# Mutating a nanobody against a Pseudomonas DUF3509 protein

The target was a DUF3509 domain-containing protein from Pseudomonas tohonis, and the binder was a nanobody. Every structure and binding outcome described here was computed, and none was measured.

Target sequence: MHGQPSALDIQMTLQGRLPGCEVSVAFEGDDRFALHILNGATGEAFSVPGLPLAEYGSRRRLAKLGKQIFEDMVLLKAGVPIGRIHRQGTAIASTSDPRVPPGSAPARQG

Starting nanobody, numbered sequentially rather than by an antibody scheme: QVQLVESGGGLVQAGGSLRLSCAASGSLSNVYYMGWYRQAPGKQRELVAAIDNSDRISYADSVKGRFTLSRDNAKNTVYLQMNSLKPEDTAVYYCNVDDGEDYWGQGTQVTVSS

The starting design lay against the target's helical stretch from Leu8 to Arg17 and reached Arg59 on another helix. In the binder's CDR1, Tyr32 rested on target Gly16 and Arg17, while Tyr33 touched Met12 and Thr13 and hydrogen-bonded to Arg59. Framework Tyr37 bonded to target Asp9, and Leu47 covered Leu8 and Met12.

In CDR2, Ala50 touched target Met12, and Asn53, Arg56 and Ser58 made polar contacts. In CDR3, Asn96 bonded to target Arg59, while Asp98 and Asp102 formed salt bridges with Arg17 and Arg59, respectively.

Each variant was built on the best design so far, called the reference, and its mutations were kept only if it ranked higher. All mutations were in the binder.

## 1. Asp98Trp

Relative to the starting design, Asp98Trp was predicted to bind worse. The CDR3 aspartate had paired with target Arg17, and with tryptophan there the complex could not be modelled reliably. A bulky, neutral ring cannot form a salt bridge, so lost charge and crowding were both plausible causes.

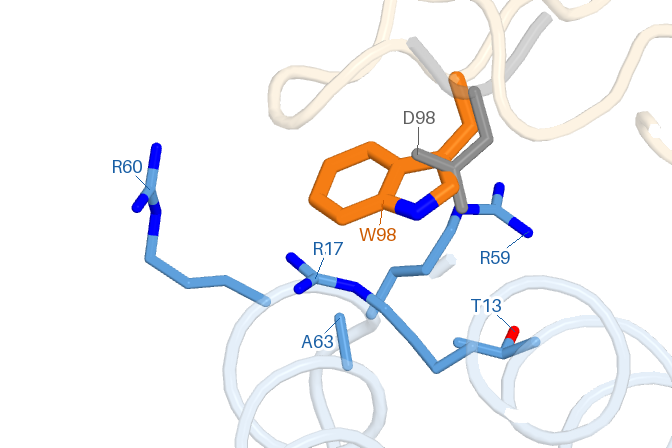
Asp98Trp near target Arg17 and Arg59, with the old side chain in gray, the new one in orange and target residues in blue. Only one of the repeated predictions is pictured each time, with dashes for its possible hydrogen bonds; some don't hold up in repeat predictions, and the text doesn't count them.

## 2. Asp98Leu + Asp102Glu

Asp98Leu + Asp102Glu was predicted to weaken binding. These CDR3 aspartates had held target Arg17 and Arg59, and the variant found no dependable placement. Leucine removed one charge while glutamate pushed the other farther from the backbone, but their effects could not be separated here.

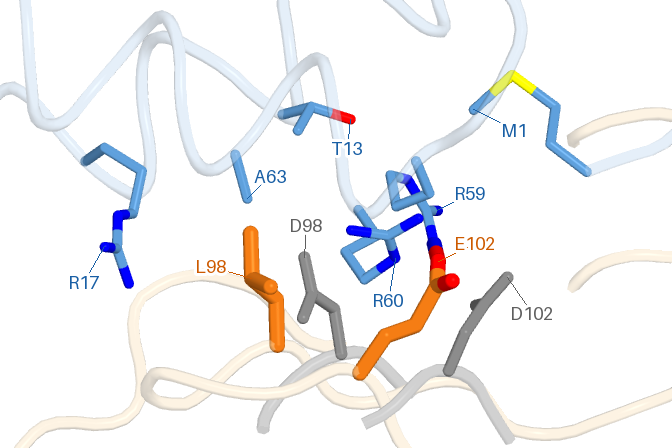
Asp98Leu + Asp102Glu beside target Arg17, Arg59 and Arg60.

## 3. Ser58Gly

Ser58Gly was classed as strongly affinity-enhancing in the predictions. The CDR2 serine had hydrogen-bonded to target Gln11, whereas glycine only grazed Leu8 and Met12. Elsewhere, binder Leu47 gained contact with target Asp9, and binder Arg56 lost its salt bridge to Glu22.

Giving up polar contacts can be worthwhile: removing the side chain may have let the nanobody settle more comfortably against the helix. This variant became the reference.

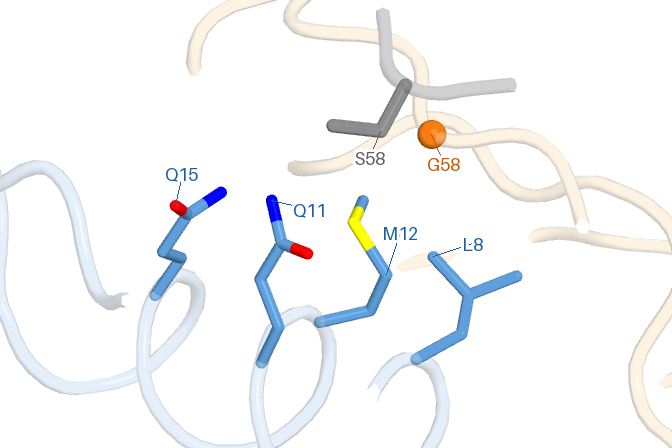
Ser58Gly next to target Leu8, Gln11 and Met12.

## 4. Tyr33Gly + Asp52Ala

The predicted interface for Tyr33Gly + Asp52Ala was better than the reference's. Tyr33 in CDR1 had touched target Thr13 and bonded to Arg59, while glycine made no consistent contact. Asp52 in CDR2 had touched target Met12 and bonded to Gln15, while alanine simply rested against Gln15.

Smaller residues may have eased crowding or avoided the cost of burying a charge, though neither mutation could be credited alone. Both were carried forward.

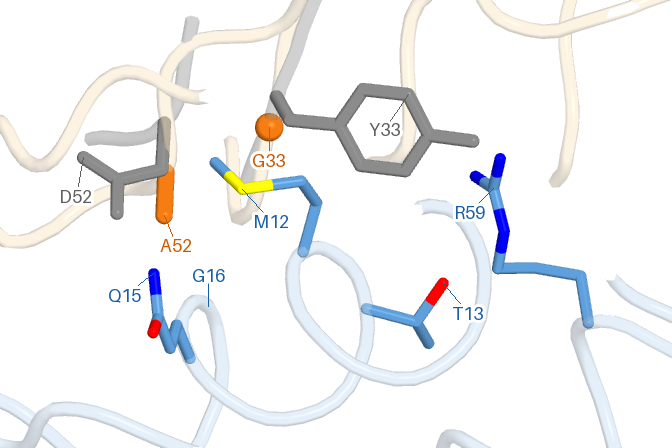
Tyr33Gly + Asp52Ala with target Met12, Thr13, Gln15 and Arg59.

## 5. Asp102Ser

With Asp102Ser, the binder was expected to fall far behind the reference. The CDR3 aspartate had lain against target Arg59 in a salt bridge, and the serine variant had no trustworthy binding position. A short, neutral hydroxyl was probably a poor substitute for a carboxylate facing arginine.

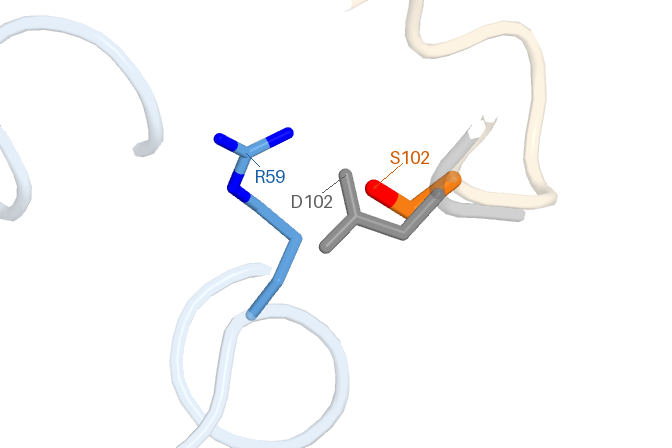
Asp102Ser near target Arg59, with the variant superimposed on the earlier design's pose.

## 6. Asp98Ser + Asp102Ser

Compared with the reference, Asp98Ser + Asp102Ser was predicted to bind much worse. By now, binder Asp98 bridged both target Arg17 and Arg59, sharing the latter with Asp102. Without these CDR3 charges, the model could not place the binder with confidence. Asp102Ser had already done this alone, so the cost of Asp98Ser remained unknown.

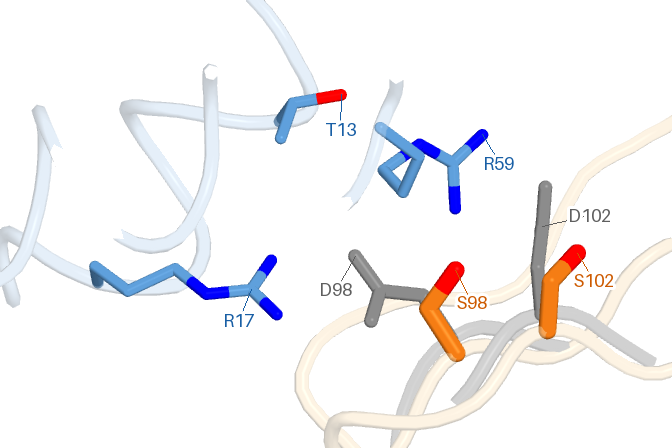
Asp98Ser + Asp102Ser overlaid on the earlier pose, near target Thr13, Arg17 and Arg59.

## 7. Tyr32Leu + Gly58Tyr

Tyr32Leu + Gly58Tyr made the binder much weaker in the predictions. Tyr32 in CDR1 had covered target Gly16 and Arg17, and Gly58 in CDR2 had lightly touched Leu8 and Met12. No reliable complex emerged. The pair removed an aromatic ring from one site and added bulk where trimming had helped, so either could have been responsible.

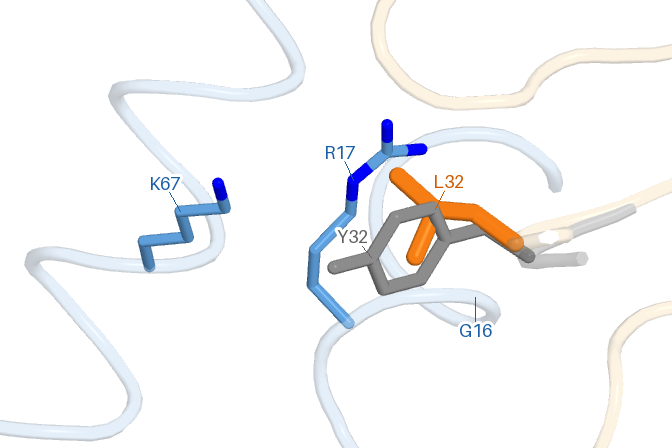
Tyr32Leu overlaid on the earlier pose, beside target Gly16, Arg17 and Lys67.

## 8. Tyr32Ile

Tyr32Ile was predicted to be strongly affinity-lowering. Isoleucine still touched target Gly16 and Arg17, so the contacts alone did not explain the drop. A flat ring can lie over a helix at a glycine and alongside an arginine, and a branched aliphatic side chain probably matched that surface less well.

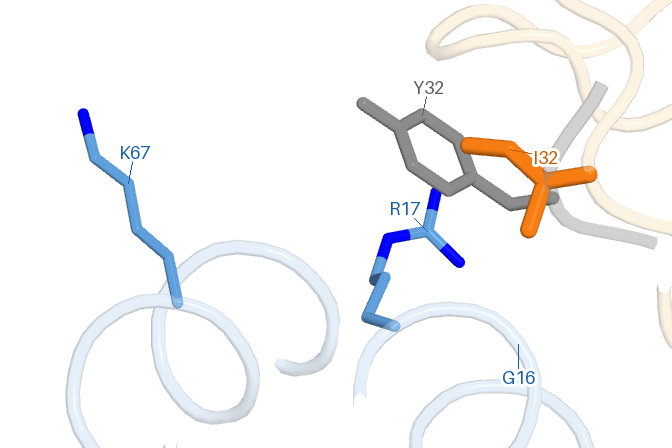
Tyr32Ile against target Gly16 and Arg17, with Lys67 also drawn.

## 9. Arg56Thr

The modelled interface for Arg56Thr improved on the reference's. In that reference, the CDR2 arginine again formed a salt bridge with target Glu22 and also bonded to the backbone of Cys21. Threonine exchanged these contacts for a hydrogen bond to Gln15.

A short polar side chain has less motion to lose on binding, which may have made the nearer partner more rewarding. This variant became the reference.

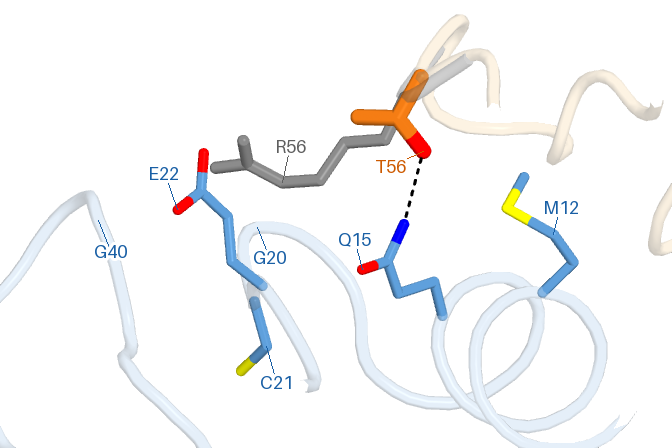
Arg56Thr among target Gln15, Cys21 and Glu22.

## 10. Tyr32Trp + Tyr59Asn

A binder carrying Tyr32Trp + Tyr59Asn was expected to underperform the reference by a wide margin. Tyr32 had rested on target Gly16 and Arg17, while the binder's Tyr59, in CDR2, only brushed Leu8. The variant's placement was uncertain. Tryptophan may have been too large despite being aromatic, but the second mutation prevented a firm conclusion.

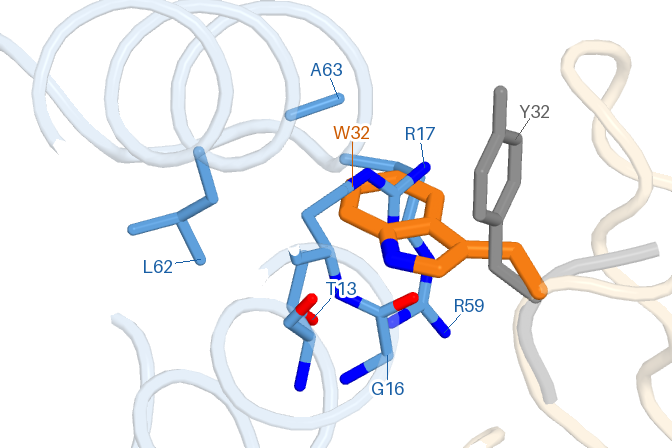
Tyr32Trp overlaid on the earlier pose, near target Gly16, Arg17 and Arg59.

## 11. Gly100Asp

Relative to the reference, Gly100Asp was predicted to bind less well. This CDR3 glycine had skimmed target Arg17, Arg59, Arg60 and Ala63, yet aspartate found no lasting partner. The binder also lost Asn53's packing against target Gly16, Glu101's salt bridge to Arg60 and Asp102's bond to the Met1 backbone. Even beside arginines, an extra acid did not help, perhaps because the loop needed glycine's compactness or flexibility.

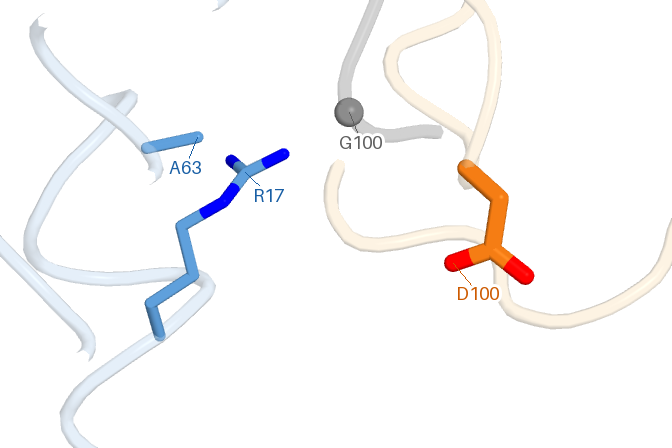
Gly100Asp near target Arg17 and Ala63.

## 12. Gly100Trp

Gly100Trp was predicted to weaken binding greatly. Tryptophan reached target Lys67 in place of glycine's light contacts with the arginines and Ala63. Since an acidic and an aromatic replacement had both fared poorly, this part of CDR3 likely had little tolerance for an added side chain.

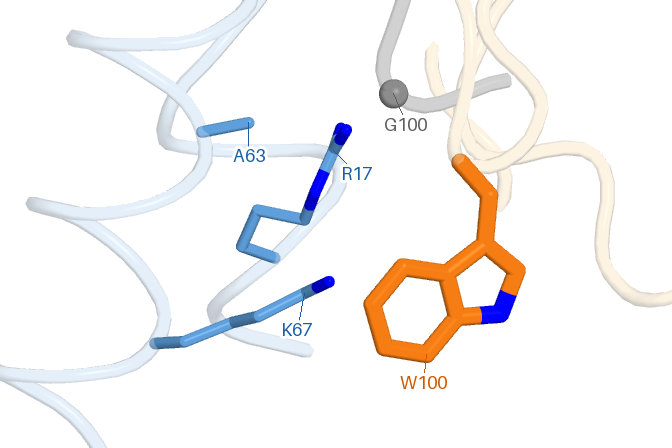
Gly100Trp with target Arg17, Ala63 and Lys67.

## 13. Asp102Met

The predictions marked Asp102Met as affinity-lowering. Methionine kept contact with target Arg59 but made neither the salt bridge nor the bond to the Met1 backbone. Binder Leu47 gained contact with target Met12, while binder Asp98 stopped packing against Arg59 and Glu101 lost its bridge to Arg60. Nonpolar contact apparently could not replace a well-placed carboxylate.

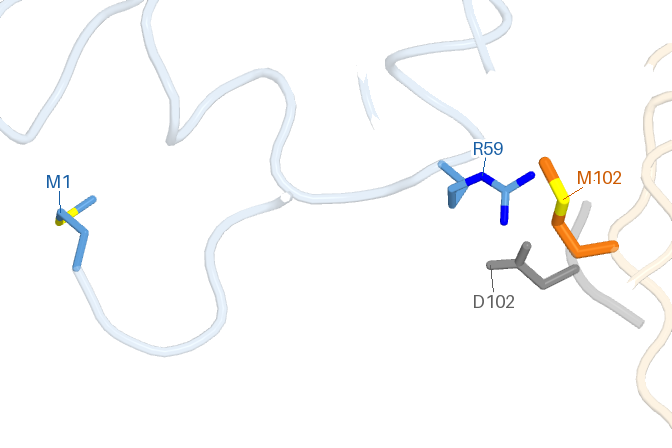
Asp102Met beside target Met1 and Arg59.

## 14. Ile51Arg

The computed interface for Ile51Arg was worse than the reference's. This CDR2 isoleucine had only grazed target Met12, and arginine made no stable contact. In CDR3, Glu101 lost its bridge to target Arg60 and Asp102 its bond to Met1. This isoleucine usually points into a nanobody's core, so a charge there may have disturbed the binder's shape.

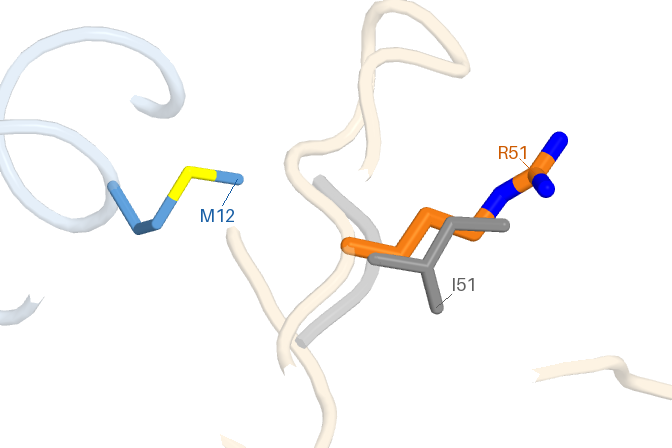
Ile51Arg near target Met12, with the old binder superimposed on the new pose.

## 15. Tyr59Gln + Asp98Tyr

With Tyr59Gln + Asp98Tyr, the binder was expected to trail the reference badly. Binder Tyr59 had made only a glancing contact with target Leu8, whereas Asp98 had bridged Arg17 and Arg59. No convincing arrangement was found. Losing the charge was the likelier cause, in line with Asp98Trp, although this pair could not establish it.

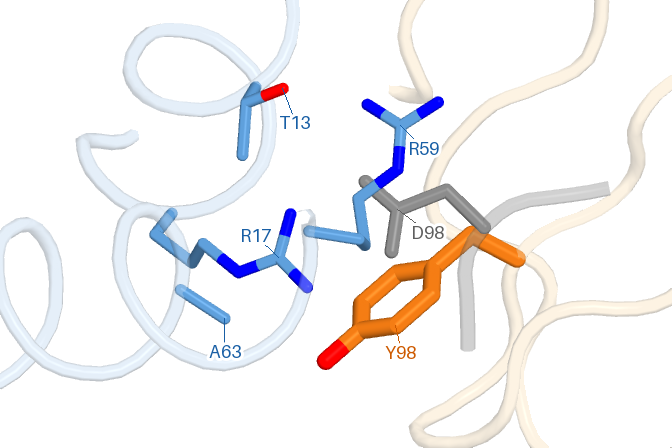
Asp98Tyr overlaid on the earlier pose, near target Arg17 and Arg59.

## 16. Thr56Leu + Ile57Met

Thr56Leu + Ile57Met was predicted to bind more weakly than the reference. In CDR2, leucine touched target Gln15 and Glu22 but could not make threonine's hydrogen bond to Gln15. Methionine brushed Met12 just as isoleucine had. Setting a greasy side chain against polar partners may have caused the predicted drop, though neither mutation was tested alone.

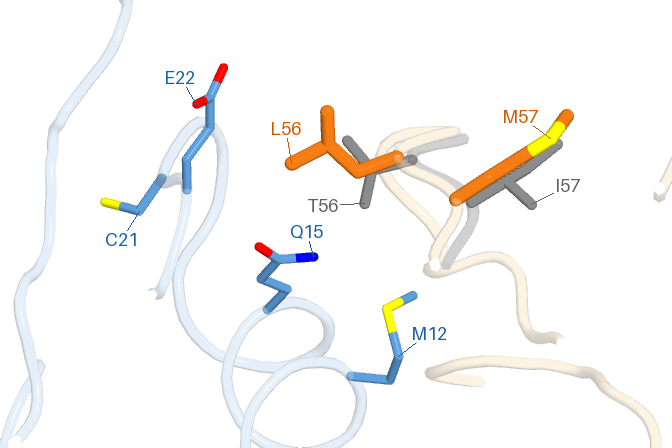
Thr56Leu + Ile57Met with target Met12, Gln15 and Glu22.

## 17. Tyr32Asp + Thr56Asn

Tyr32Asp + Thr56Asn made predicted binding much worse. The variant gave up both the CDR1 ring over target Gly16 and Arg17 and the CDR2 hydroxyl at Gln15, and it could not be positioned reliably. Aspartate might pair with an arginine, but it offers little surface for packing. Asparagine's share of the loss was unresolved.

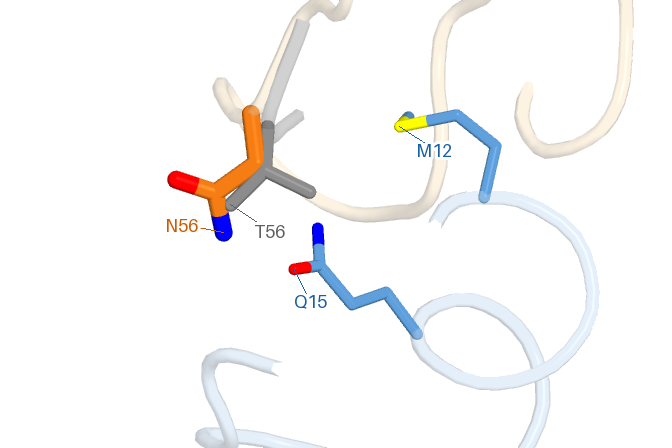
Thr56Asn overlaid on the earlier pose, near target Met12 and Gln15.

## 18. Asp102Glu

Asp102Glu was computed to be affinity-lowering. Glutamate preserved the salt bridge and packing with target Arg59 and the bond to the Met1 backbone, and framework Arg45 even gained contact with target His2. These contacts did not account for the result. The longer side chain may have held the same charge in a less favorable geometry.

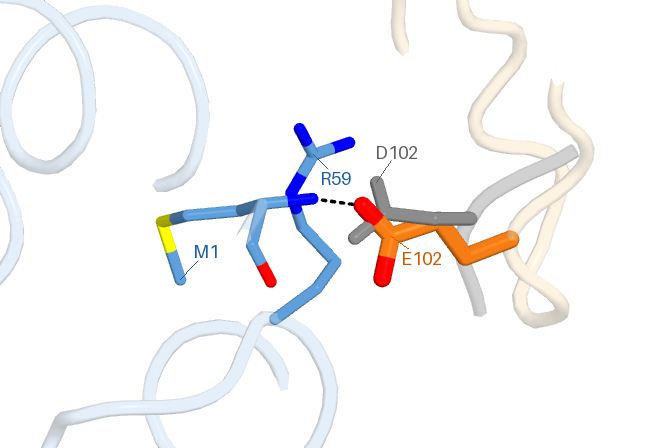
Asp102Glu beside target Met1 and Arg59.

## 19. Ala50Trp

The predicted interface for Ala50Trp was poorer than the reference's. The CDR2 alanine had rested on target Met12, and tryptophan kept that contact while reaching Arg59. The extra contact brought no benefit, possibly because the ring crowded an arginine already engaged by several binder residues.

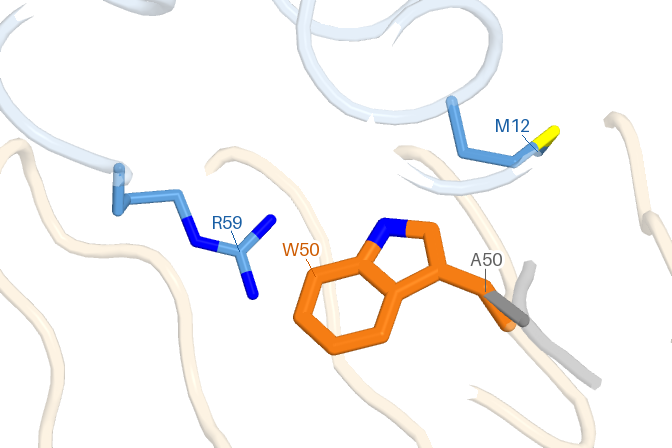
Ala50Trp with target Met12 and Arg59.

## The best design

The best design was variant 9, which carried Tyr33Gly + Asp52Ala + Arg56Thr + Ser58Gly. Its interface was modelled with confidence, and it was predicted to bind far better than the starting nanobody. Every retained mutation made a side chain smaller.

Final sequence: QVQLVESGGGLVQAGGSLRLSCAASGSLSNVYGMGWYRQAPGKQRELVAAIANSDTIGYADSVKGRFTLSRDNAKNTVYLQMNSLKPEDTAVYYCNVDDGEDYWGQGTQVTVSS

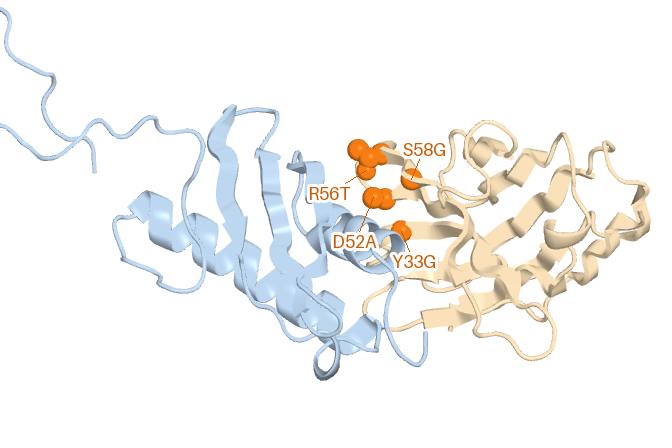
The final complex, with the target in pale blue, the binder in pale orange and the side chains that differ from the start as orange spheres.

## What this target wants from a binder

The predictions favored an acidic CDR3 facing the target's arginines: Asp98 for Arg17 and Arg59, Asp102 for Arg59, and Glu101 for Arg60. Placement seemed to matter as well as charge, since glutamate at binder position 102 and aspartate at 100 both lowered predicted binding.

Along the target's first helical stretch, they favored binder Tyr32 over Gly16 and Arg17, a short polar Thr56 at Gln15, and small residues at 50 and 58, with Gly33 and Ala52 supported as a pair. Binder Tyr37, Leu47, Asn53 and Asn96 also held the target, but were never varied.

The changes to avoid, on these predictions, were replacing the binder's Asp98, Asp102 or Tyr32, putting arginine at 51, and adding bulk at 50 or 100. A close fit built from compact side chains generally fared better than reaching for additional contacts.